The binder, a nanobody, covered a surface of helices and loops on a thioredoxin-dependent peroxiredoxin from a Chloroflexota bacterium. That surface mixed charged side chains with nonpolar ones, prolines and glycines. Every structure and outcome described here came from computation, and nothing was measured.

Target sequence: MQTLKVGDPAPEFTLPDENGNPVSLADFRGKRIVLFFYPRDNTPGCTAQACGFRDEFAVIQDKNAVVLGVSGQGAKSHQSFKAKHSLPFPLLSDEDHSVSVKYGVWGEKRFMGRLITNRSHFVIGPDGKLEDVQVGVSPGDSVKLAVSTIRGQTKVSG

Starting nanobody: EVQLQASGGGLVQAGGSLRLSCAASGSGLEIIYRAWYRQSPGKERELVAKSFGLSTNYADSVKGRFTISNDAAKNTVDLQMNSLKPEDTAVYYCNAQVSDPFSDTDEAYDVWGQGTQVTVSS

Predicted structure:
Amino acid sequence: MQTLKVGDPAPEFTLPDENGNPVSLADFRGKRIVLFFYPRDNTPGCTAQACGFRDEFAVIQDKNAVVLGVSGQGAKSHQSFKAKHSLPFPLLSDEDHSVSVKYGVWGEKRFMGRLITNRSHFVIGPDGKLEDVQVGVSPGDSVKLAVSTIRGQTKVSG
Amino acid sequence: EVQLQASGGGLVQAGGSLRLSCAASGSGLEIIYRAWYRQSPGKERELVAKSFGLSTNYADSVKGRFTISNDAAKNTVDLQMNSLKPEDTAVYYCNAQVSDPFSDTDEAYDVWGQGTQVTVSS
């Protein structure tokens, strides 16, 4: 099981988006990326995480950053999920979980005896190096921590 | 099973402050939202504050006085209550909306902690 750390190069990948078009990590050099992994389309937790990133999308774009979601489901499931919740970012299909294994979010976590994606996000800098690594994170905490990293600031208690 | 434990209630004079804390424990279910509710005698339970990510939602009666915050490392959600009024006297309940991360349904349900009494004297 690979354990990624802040400062490591993000593993490269090419995955199809919801329209079948190839999306490569290298396509986004010069931009910051929020790459999040989730167990399944349309479940309450995955919906909450994806919608949370949608609701913060304008802030993320203002910082020259993009959002990419990854699950093991195919393009049709992703199209439906994206349309239902007006998600403004690509959903990538990792049907064999090969990319999820590279990121260390597939292969250990189980529910009812079946393997399940470990909910996570990775913030990847413009140079391709990891800036935030959160594996086993709740939907709400994922959105909060990723956006805090994008903003590049520590929150000040009021 | 997710379990919630609330603490921090008590007796305080009007204008004072209290901080409530809610710790979550357990496994198998995923916490989606966390919230604080309260119930005064003879009234229905009402939402006080709800938190998800960077979004917060407050009852109008507490805006500007109460602050909800999450601590992911401690798995807690706190309610800082300032400028307390006698009308804030209630039993305060922490709440979490949870779901099965592997379910084929989109159903989520509420888990409730035991209440903690907050009494504000005039």

Residues were numbered sequentially along each chain, without an antibody numbering scheme. Each mutant was built on the incumbent, the best design up to that point, and compared with it. The first incumbent was the starting nanobody, which could not be placed on the target with confidence.

## Mutant 1: positions 52, 99 and 106

Phe52Tyr + Ser99Leu + Asp106Tyr ranked lower than the starting design. The set added a hydroxyl to a ring in CDR2 and put larger side chains at two CDR3 positions. Neither design had a reliable pose, so contacts could not explain the result, and no single mutation could be blamed.

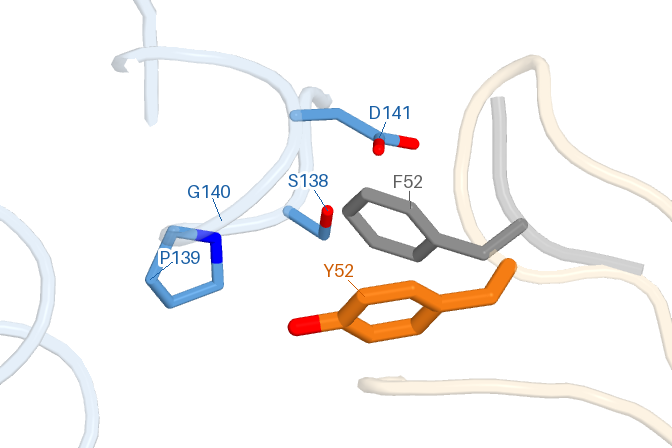
Phe52Tyr near target Ser138, Pro139, Gly140 and Asp141, with the old binder overlaid on the new pose, the old side chain in gray, the new one in orange and target residues in blue. Here and below, any dashes link polar atoms that lie close in one sampled model; the description keeps to bonds found in a majority of the models.

## Mutant 2: position 99

Ser99Phe was a predicted loss. It exchanged a small polar CDR3 side chain for a bulky aromatic one, but the binder's placement remained too uncertain to say why that hurt.

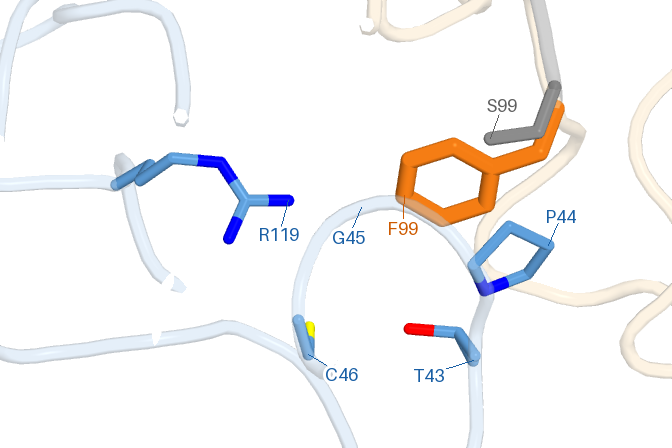
Ser99Phe with target Thr43, Pro44, Gly45, Cys46 and Arg119.

## Mutant 3: position 53

Gly53Asp scored below the incumbent. It put a negative charge where CDR2 had carried no side chain, and again there was no dependable interface to interpret.

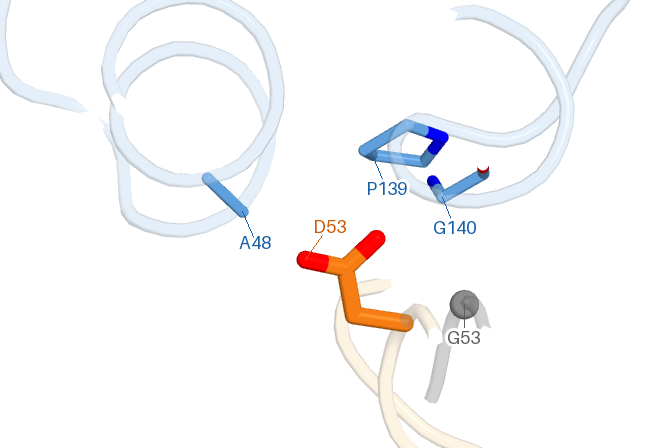
Gly53Asp near target Ala48, Pro139 and Gly140, with the old binder overlaid on the new pose.

## Mutant 4: position 53

Gly53Leu was a poorer predicted binder, and its pose was also unresolved. Since both a charged and a nonpolar replacement had lost, CDR2 may have needed glycine's small size or backbone freedom here. The starting design remained the incumbent.

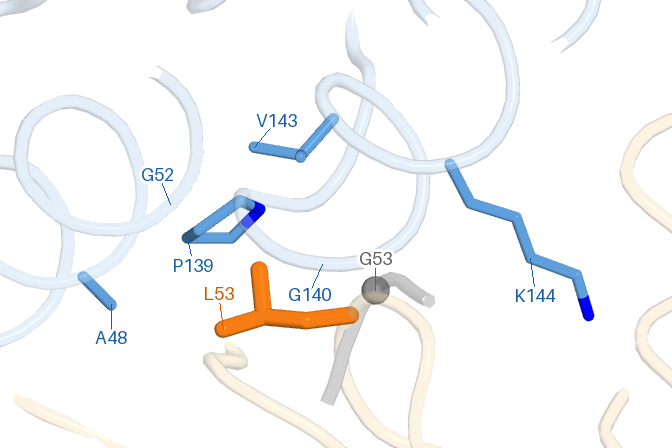
Gly53Leu with target Ala48, Gly52, Pro139, Gly140, Val143 and Lys144.

## Mutant 5: position 102

Phe102Leu was a predicted gain and became the incumbent. With this CDR3 mutation the nanobody took up a confident pose. Leu102 lay against target Arg40, Phe111 and Ile116, and its backbone formed a hydrogen bond to Arg40.

A branched aliphatic side chain suited those nonpolar neighbors, which included the hydrocarbon stem of the arginine. Leucine may have fitted where the larger, flat ring could not, although there was no trustworthy phenylalanine pose for comparison.

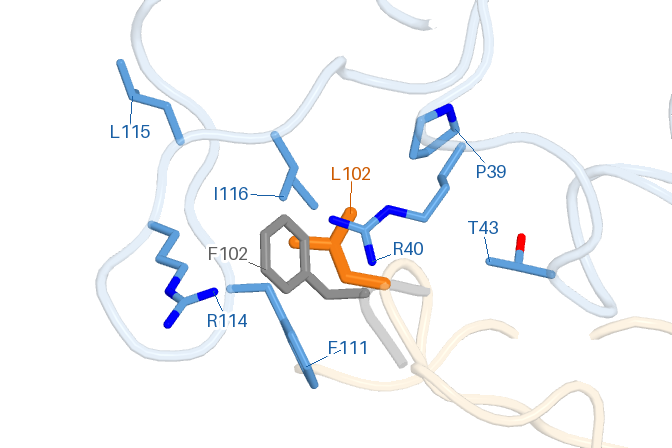
Phe102Leu among target Pro39, Arg40, Thr43, Phe111, Arg114 and Ile116.

## Mutant 6: position 54

Leu54Gln ranked far lower than the incumbent. In CDR2, Leu54 had rested on target Glu56, Lys144 and Val147, and with glutamine the confident pose disappeared. Although two of those neighbors were charged, the leucine had probably been using their hydrocarbon portions together with the valine, a role poorly suited to a polar amide.

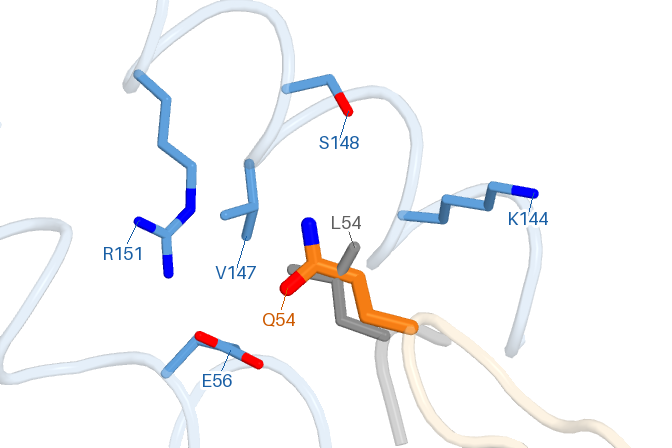
Leu54Gln with target Glu56, Lys144, Val147, Ser148 and Arg151.

## Mutant 7: position 52

Phe52Ser brought a large predicted loss. The binder's Phe52 had covered target Ala48, Pro139 and Gly140, whose small or absent side chains let a ring approach closely. The serine mutant had no reliable placement, presumably because so short a side chain could not fill that space.

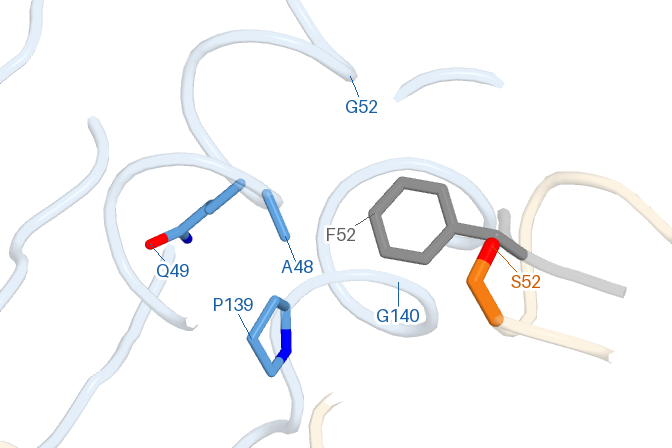
Phe52Ser beside target Ala48, Gln49, Gly52, Pro139 and Gly140.

## Mutant 8: position 52

Phe52Asp was expected to be a much weaker binder. The ring's contacts with target Ala48, Pro139 and Gly140 again gave way to an uncertain pose. Besides removing the close nonpolar fit, aspartate probably brought a charge to a patch with nothing to balance it.

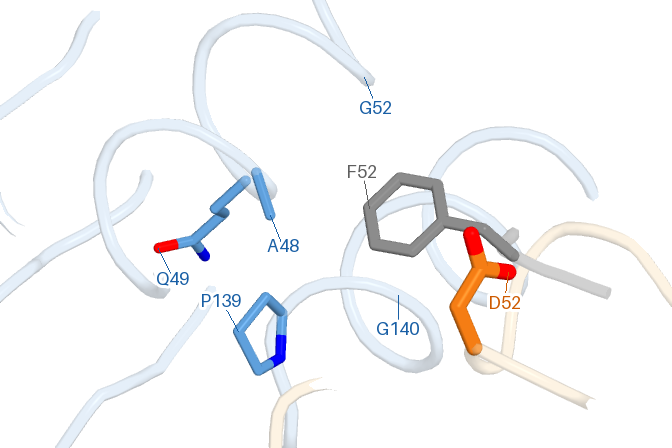
Phe52Asp beside target Ala48, Gln49, Gly52, Pro139 and Gly140.

## Mutant 9: position 100

Asp100Pro scored above the incumbent and was carried forward with Phe102Leu. This CDR3 position touched target Phe111 both before and after, so no new partner accounted for the gain. Proline's nonpolar ring plausibly suited the aromatic neighbor better than a carboxylate did. Next to the binder's Pro101, it may also have stiffened the loop in a useful shape.

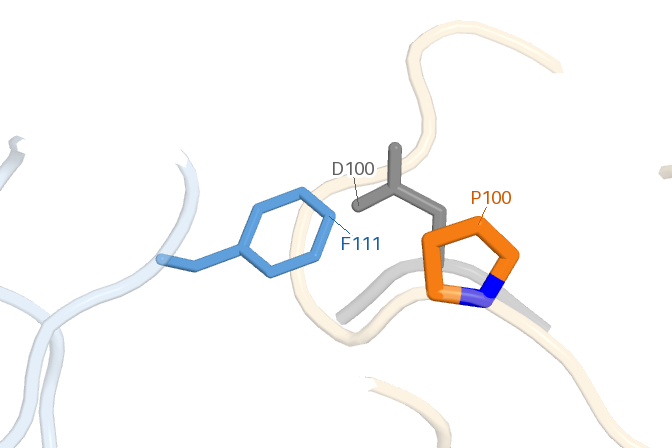
Asp100Pro next to target Phe111.

## Mutant 10: position 99

Ser99Ala ranked about level with the incumbent and was not kept. Alanine met target Pro44 just as serine had, suggesting that the hydroxyl contributed little. The binder's Phe52 also reached target Val143, with no evident benefit.

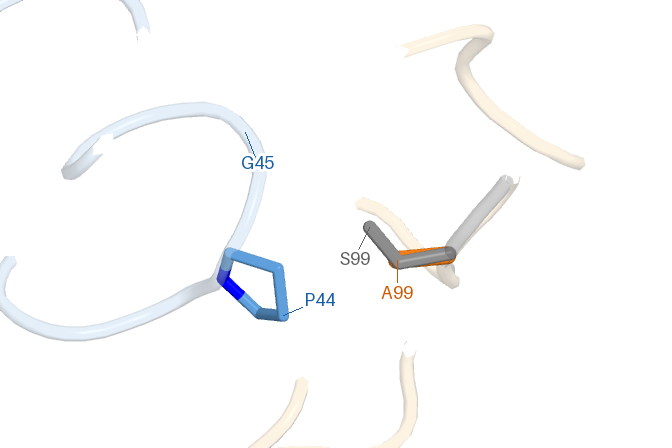
Ser99Ala with target Pro44 and Gly45.

## Mutant 11: positions 30, 105 and 108

Glu30Asp + Thr105Ser + Ala108Leu produced a large predicted gain, and all three mutations entered the incumbent. In CDR1, the shorter Asp30 kept the salt bridge that glutamate had made with target Arg119 and added a contact with Gly45. In CDR3, position 105 only grazed target Pro44 with either side chain, while Leu108 sat against that proline as alanine had.

Elsewhere, the binder's Ser103 gained a backbone hydrogen bond to target Arg40, and its Ile32 lost contact with Gly45. A more compact salt bridge or fuller nonpolar cover of Pro44 could have helped, but the mutations were never tried separately and none could be given the credit.

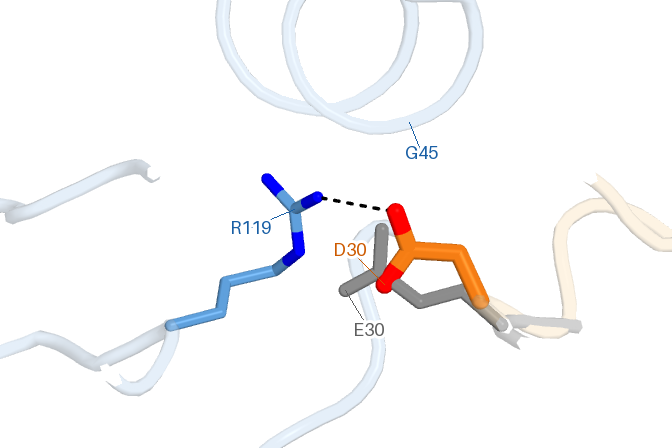
Glu30Asp with target Gly45 and Arg119.

## Mutant 12: position 102

Leu102Gln was a poorer predicted binder than the incumbent. Glutamine still touched target Arg40 and Ile116, but the contact with Phe111 and the backbone hydrogen bond to Arg40 were gone. The binder's Ile32 returned to target Gly45 without making up the difference. Together with the earlier phenylalanine result, this suggested that the site needed both leucine's shape and its nonpolar character.

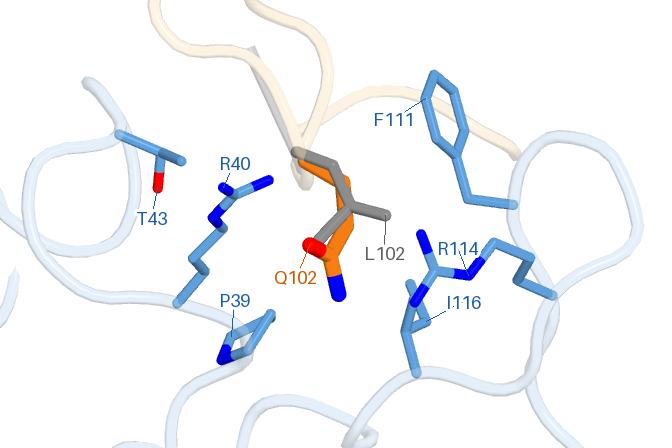
Leu102Gln among target Pro39, Arg40, Thr43, Phe111, Arg114 and Ile116.

## Mutant 13: position 52

Phe52Trp scored far below the incumbent. Where phenylalanine had covered target Ala48, Pro139 and Gly140, tryptophan held no consistent contact with the target. Being aromatic was evidently not enough, and the double ring was probably too large to settle in the same place.

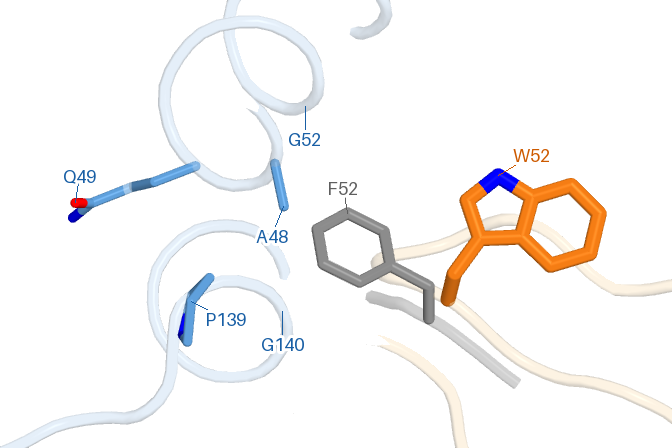
Phe52Trp beside target Ala48, Gln49, Gly52, Pro139 and Gly140.

## Mutant 14: position 52

Phe52Tyr, this time on its own, was expected to be a far weaker binder. Tyrosine kept the contact with target Ala48 but lost Pro139 and Gly140, and the binder's framework Asn70 lost its hydrogen bond to target Lys144. The added hydroxyl may have lacked room or a polar partner, displacing the ring and disturbing the nearby interface.

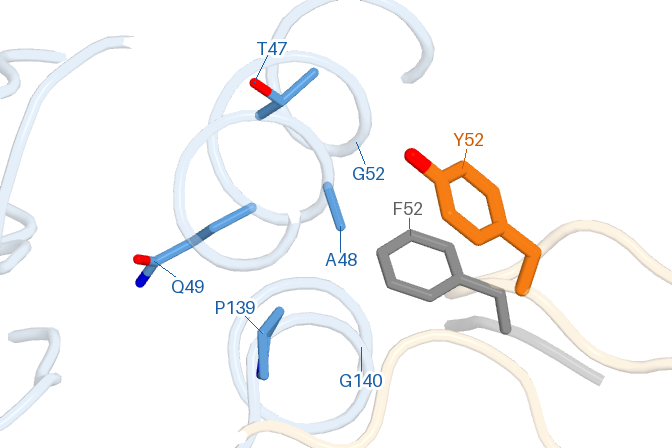
Phe52Tyr beside target Thr47, Ala48, Gln49, Gly52, Pro139 and Gly140.

## Mutant 15: position 29

Leu29Phe left the ranking essentially unchanged, so the incumbent stayed. Leu29 in CDR1 had made no lasting contact with the target, whereas phenylalanine reached target Phe111. CDR3 already covered that residue, which may explain why another contact there brought no predicted advantage.

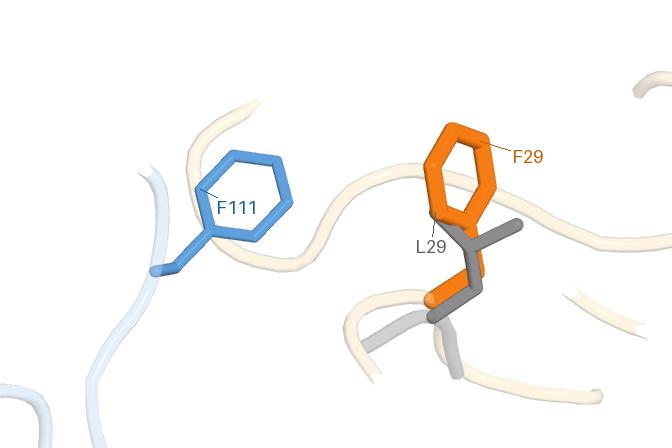
Leu29Phe next to target Phe111.

## The best design

The best design was mutant 11, which carried Glu30Asp + Asp100Pro + Phe102Leu + Thr105Ser + Ala108Leu relative to the start. It ranked far higher than the starting nanobody, and its predicted interface was confident.

Final sequence: EVQLQASGGGLVQAGGSLRLSCAASGSGLDIIYRAWYRQSPGKERELVAKSFGLSTNYADSVKGRFTISNDAAKNTVDLQMNSLKPEDTAVYYCNAQVSPPLSDSDELYDVWGQGTQVTVSS

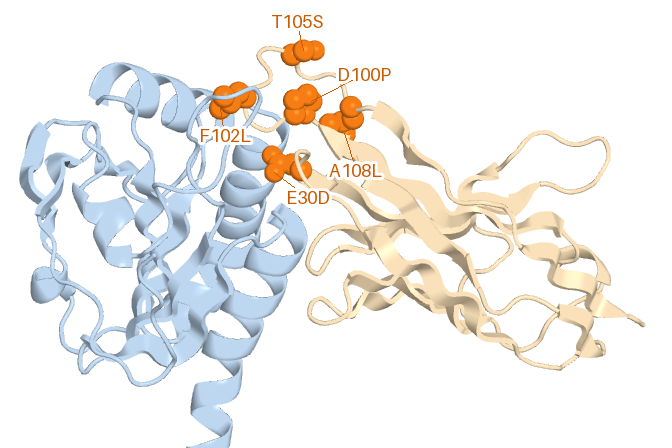
The whole final complex, with the target in pale blue, the binder in pale orange and the side chains that differ from the start as orange spheres.

## What the predictions favored

The predictions favored closely fitted nonpolar side chains in CDR2 and CDR3. In CDR2, that meant phenylalanine at 52 over target Ala48, Pro139 and Gly140, and leucine at 54 against target Glu56, Lys144 and Val147. In CDR3, Pro100, Pro101 and Leu102 shared target Phe111, with the latter two also reaching Ile116. Target Pro44 was met by Leu108 and a small residue at 99, where serine and alanine did about equally well.

Polar contacts in the best model complemented these patches. The binder's Asp30 and Asp104 formed salt bridges with target Arg119 and Arg40, respectively, and the backbone at 102 and 103 hydrogen-bonded to Arg40. In the framework, Asn70 hydrogen-bonded to target Asp141 and Lys144, and Ala72 touched Asp141. Of these polar partnerships, those of Asp104 and Asn70 were never tested by mutating the residue itself.

The predictions argued most strongly against replacing Phe52, whether with a small, charged or larger aromatic residue, and against glutamine at 54. They also disfavored glutamine or phenylalanine at 102. Phenylalanine at 99 and aspartate or leucine at 53 were disfavored too, though only in designs without a reliable pose. Extra contacts alone did not raise the ranking, and the modelled preference was for side chains that matched each patch in both size and polarity.